Engineer: The target is carbon monoxide dehydrogenase subunit G from Actinomycetes.

Target sequence: MAKLHRYAFTHEIDASPQKVWDLVADHEGMSAWSPVRSVTLEKEGAPDRNGVGAIRVLRLAGPPLREQITAFEPTHHLAYRMLSGAPVTDYTGEINVTPSGAGSRLVWSVQFRPKLPGAQFVVAVVIREGAKALAKRAARS

Starting binder: DPREELAVLERMVRWLAGTTGEMARWAAENGDDDDDDERRAAFRAANRLLQRWTRVLERLRERLQ

Analyst: None of these binders has been made or tested; their structures and binding effects are all predictions.

Engineer: Binder R25 sits near the like-charged target R37. How would binding shift with R25→W?

Analyst: It is predicted to stay about level, so the starting design remains the incumbent, our best so far. Tryptophan finds no stable contact, and the repulsion it removes probably costs little.

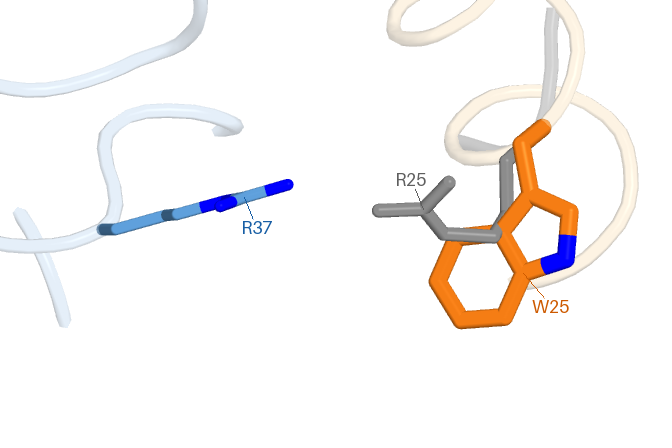
R25→W beside target R37, with the old side chain gray, the new one orange and the target blue. The close-ups each come from a single predicted structure, whose polar contacts are dashed; the discussion ignores those that don't recur across predictions.

Engineer: Binder V13 only grazes target L116. What's V13→A likely to do to binding?

Analyst: Diminish it sharply, by prediction. Alanine still grazes L116, but binder A45 and L49 lose target F121 and P117, respectively. Valine may help hold the binder's two helices in position.

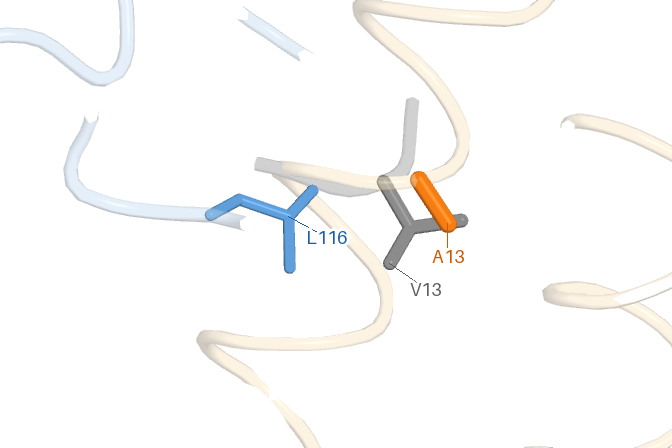
V13→A beside target L116.

Engineer: Binder R39 lies near another positive residue, target K132. Does R39→T sacrifice binding strength?

Analyst: No, predicted strength improves, and this variant becomes the incumbent. Threonine rests against target V125 and hydrogen-bonds to target R128. A small, neutral side chain probably suits this positively charged stretch better.

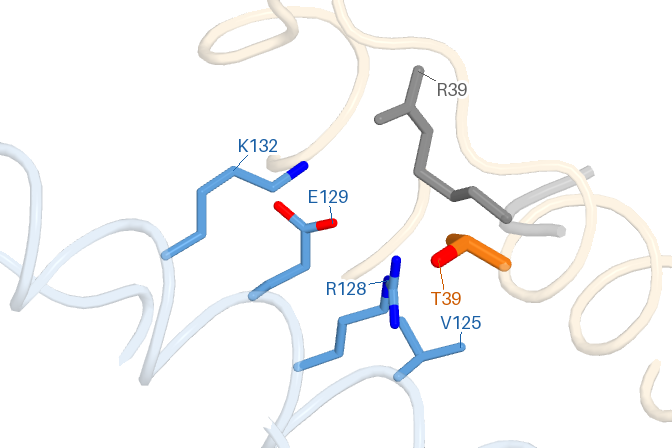
R39→T with target V125, R128, E129 and K132.

Engineer: Binder D36 forms a salt bridge with target R128, and binder L49 lies against target P117 and G118. Up, down, or flat after D36→G + L49→Y?

Analyst: Predicted binding is far down. Neither new residue holds a contact, and binder E38 also loses its salt bridge to target R128. Glycine may loosen the helix, or tyrosine may fit poorly; the variant cannot separate them.

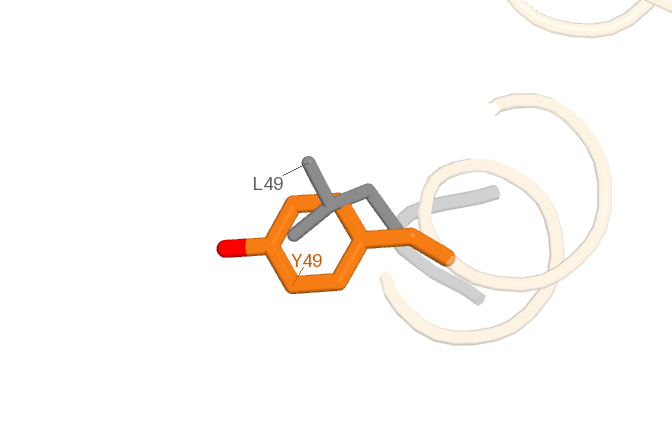
L49→Y, with the old binder overlaid on the new pose.

Engineer: Binder M12 touches target P87, K115 and L116. Is the M12→R variant predicted to bind more strongly?

Analyst: No, it appears comparable, so the incumbent stays. Arginine keeps those contacts, probably through its long hydrocarbon stem, though it brings positive charge near target K115.

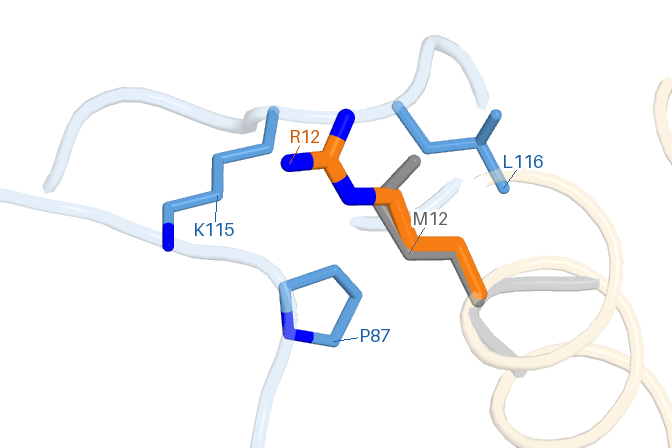
M12→R with target P87, K115 and L116.

Engineer: Binder E22 touches target A61, while binder M23 nestles among target P35, L60, V125, V126 and E129. Does E22→V + M23→L make it bind better?

Analyst: No, it is predicted to bind worse. Valine keeps target A61, but leucine misses target L60 and E129, and binder D32 loses its salt bridge to target K136. Methionine's flexible reach may matter, though either substitution could be responsible.

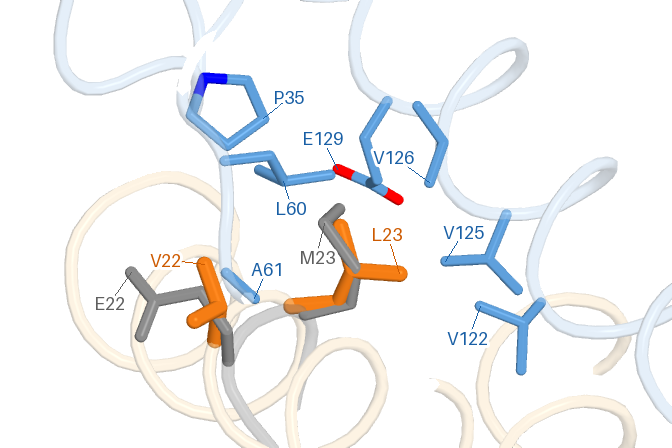
E22→V + M23→L with target P35, L60, A61, V125, V126 and E129.

Engineer: Back to binder D36 and its salt bridge with target R128. How would binding shift with D36→F?

Analyst: Little shift is expected, and the incumbent stands. Phenylalanine makes no lasting target contact, which suggests that this salt bridge is dispensable.

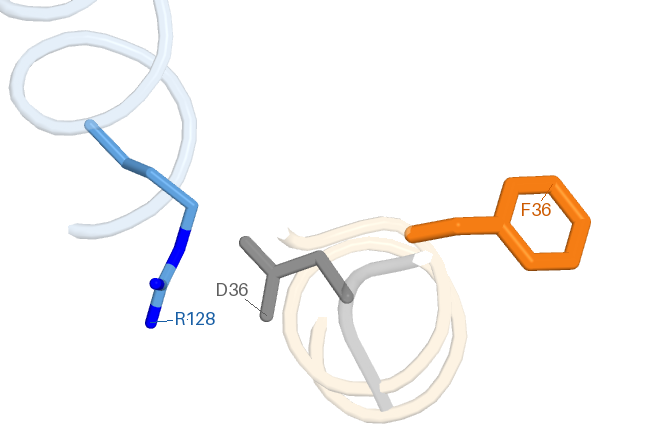
D36→F beside target R128.

Engineer: Binder W26 rests on target S34, P35 and E129. What's W26→M likely to do?

Analyst: Greatly diminish predicted binding. The binder can no longer be placed reliably on the target. Methionine probably cannot replace the broad ring surface that tryptophan offers this loop.

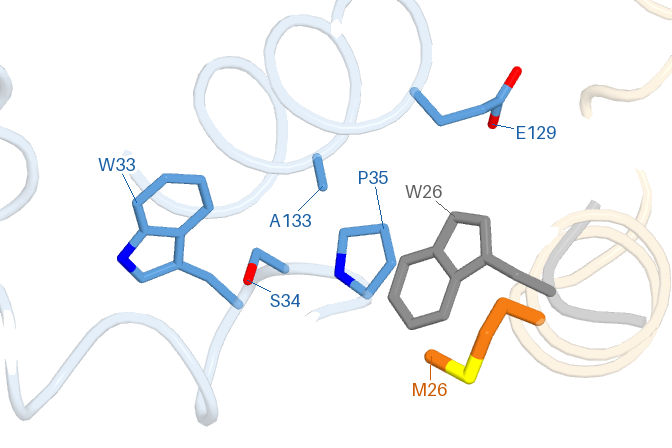
W26→M with target W33, S34, P35, E129 and A133.

Engineer: Binder F43 leans on target V125. Does F43→D sacrifice strength?

Analyst: Yes, the predicted loss is large. Aspartate only skims target V125 and R128, and the binder's second helix loses contacts with target F121 and P117. A charge is probably costly in this hydrophobic spot.

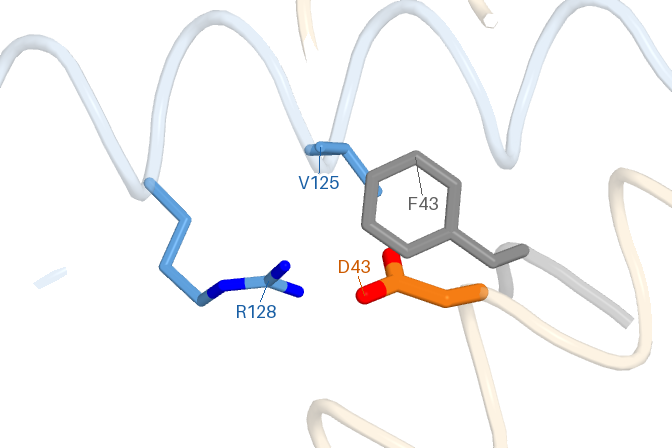
F43→D with target V125 and R128.

Engineer: Binder D36 still pairs with target R128. Up, down, or flat after D36→V?

Analyst: Down, as computed. Valine has no stable target contact, and binder E22 and L49 lose target A61 and P117, respectively. Phenylalanine gives up the same salt bridge harmlessly, so the cause may be valine's branching near the backbone, which helices tend to disfavor.

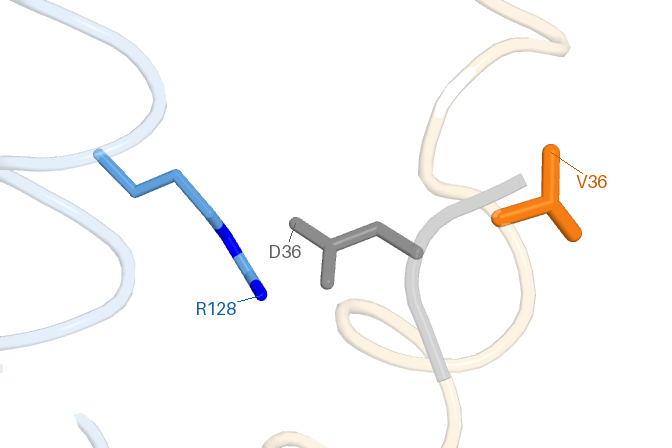
D36→V beside target R128.

Engineer: Binder L9 just brushes target L116, as binder A46 does target F121 and V122. Is L9→I + A46→V predicted to bind more strongly?

Analyst: No, it is expected to bind far more weakly. Isoleucine holds no contact. Valine settles against target V122, but binder A45 and L49 lose target F121 and P117. Added bulk might wedge the second helix away, although neither substitution is seen alone.

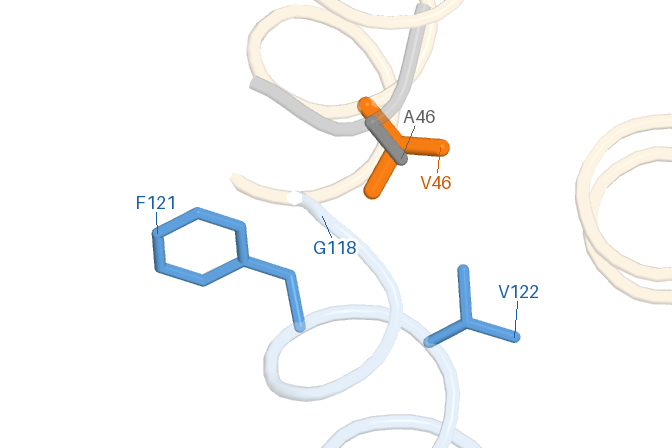
A46→V with target G118, F121 and V122.

Engineer: Binder M12 contacts target P87, K115 and L116, and binder G18 scarcely reaches target A61. Does M12→R + G18→E make it bind better?

Analyst: Yes, predicted binding goes up, and both join the incumbent. Arginine keeps methionine's partners, while glutamate merely brushes target A61 and G62. Since M12→R alone is neutral, G18→E seems to make the difference, by itself or together with arginine. The contacts don't explain it; replacing glycine may steady the helix.

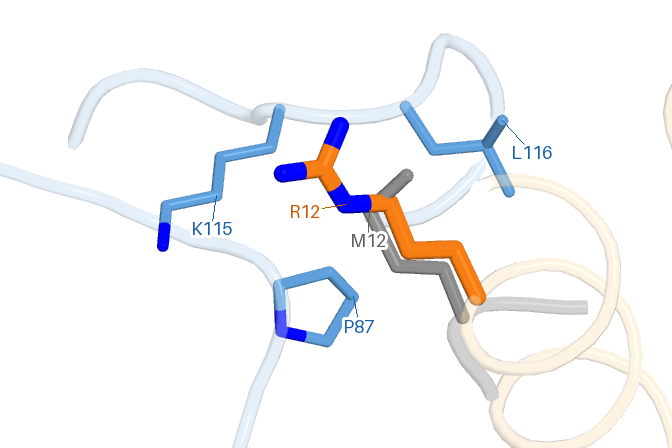
M12→R with target P87, K115 and L116.

Engineer: Binder F43 still sits against target V125. How would binding shift with F43→L?

Analyst: It is predicted to strengthen, giving a new incumbent. Leucine touches the same target residue, so the contacts don't account for the gain. Together with the aspartate result, this suggests a need for a hydrophobic side chain, with leucine fitting more easily than a ring.

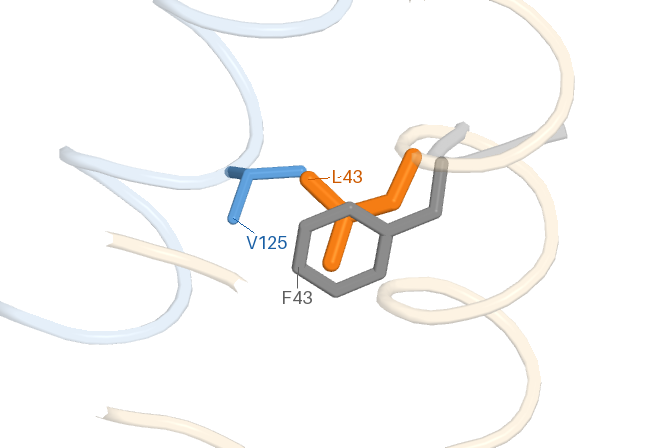
F43→L beside target V125.

Engineer: Binder W15 lies among target A86, P87, A119 and V122. What's W15→M likely to do?

Analyst: Severely diminish modelled binding. No trustworthy bound arrangement emerges. The large ring probably anchors the binder by spanning a target loop and helix, which slender methionine cannot do as well.

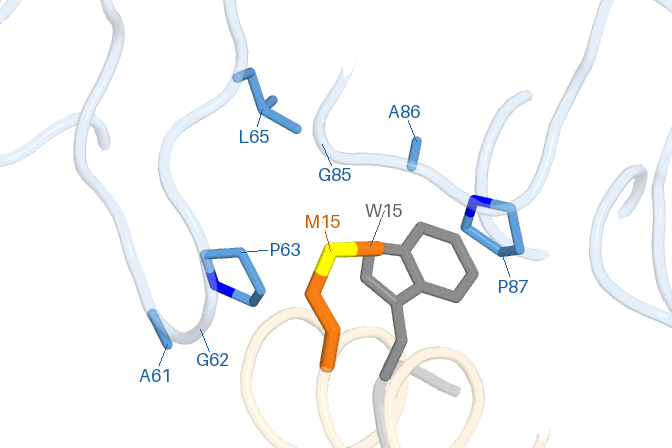
W15→M with target A61, G62, P63, L65, G85, A86 and P87.

Engineer: Binder T19 touches target V122. Binder T39 now touches target V125 and E129, hydrogen-bonding to the latter. Does T19→N + T39→V sacrifice strength?

Analyst: No, predicted strength is preserved, and the incumbent stays. Asparagine meets target A61 and hydrogen-bonds to its backbone, while valine keeps only target V125. The threonine hydrogen bond may be unnecessary, or the new one may compensate.

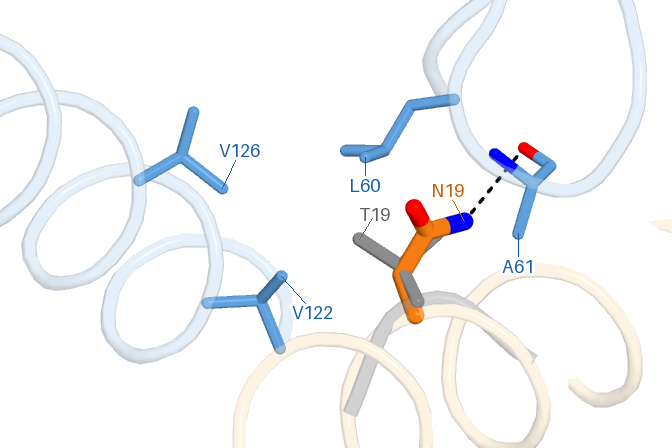
T19→N with target L60, A61, V122 and V126.

Engineer: Binder A42 grazes target F121 and V125, and binder A45 rests on that same F121. Up, down, or flat after A42→L + A45→N?

Analyst: Flat, by prediction, so neither is kept. Leucine reaches target F121, A124 and V125, and asparagine retains F121, but binder V13 loses target L116. Gains and losses may cancel.

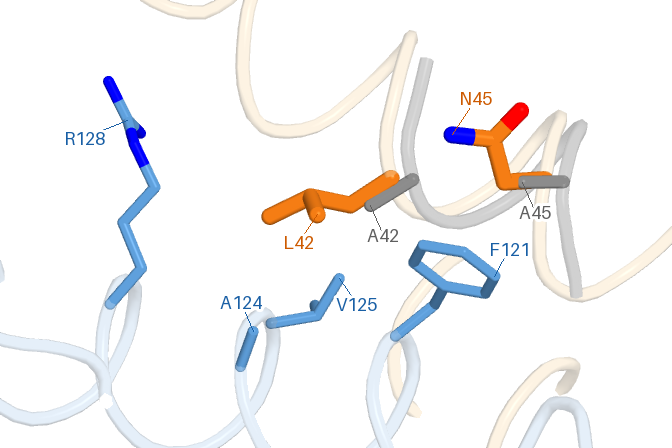
A42→L + A45→N with target F121, A124, V125 and R128.

Engineer: Which design is best overall?

Analyst: The incumbent carrying M12→R + G18→E + R39→T + F43→L. It is predicted to bind far better than the start, with a confidently modelled interface.

Final binder: DPREELAVLERRVRWLAETTGEMARWAAENGDDDDDDETRAALRAANRLLQRWTRVLERLRERLQ

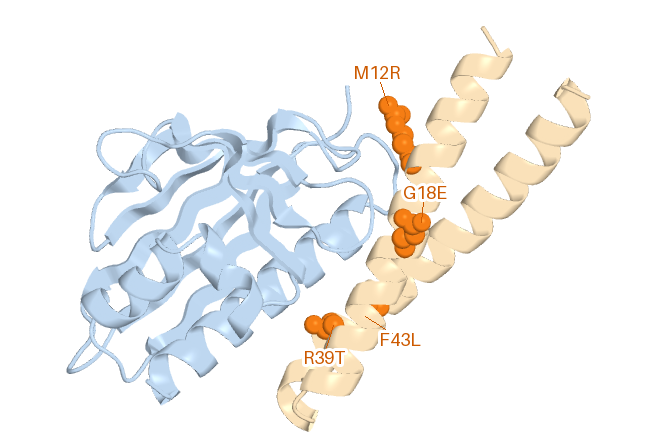
The final complex, with the target pale blue, the binder pale orange and the substituted side chains as orange spheres.

Engineer: What does this target want from a binder?

Analyst: The predictions favor hydrophobic coverage of the target helix bearing F121, V122, V125 and V126, along with the neighboring loops. The clearest anchors are binder W15, by target P87 and V122, and binder W26, by target P35. Methionine replaces neither. Between them, binder E22 and M23 fare better than a valine and leucine pair.

On the binder's second helix, they favor leucine at 43 against target V125, and small, neutral threonine over arginine at 39, near target R128 and K132. Binder position 12 accepts methionine or arginine, and glutamate at 18 is favored over glycine, at least alongside R12.

They argue against aspartate at binder 43, valine at 36 and shrinking V13, despite its light contact. D36→G + L49→Y and L9→I + A46→V are also disfavored as pairs. Several variants with weaker predicted binding pull binder A45 and L49 off target F121 and P117, so that packing looks worth preserving.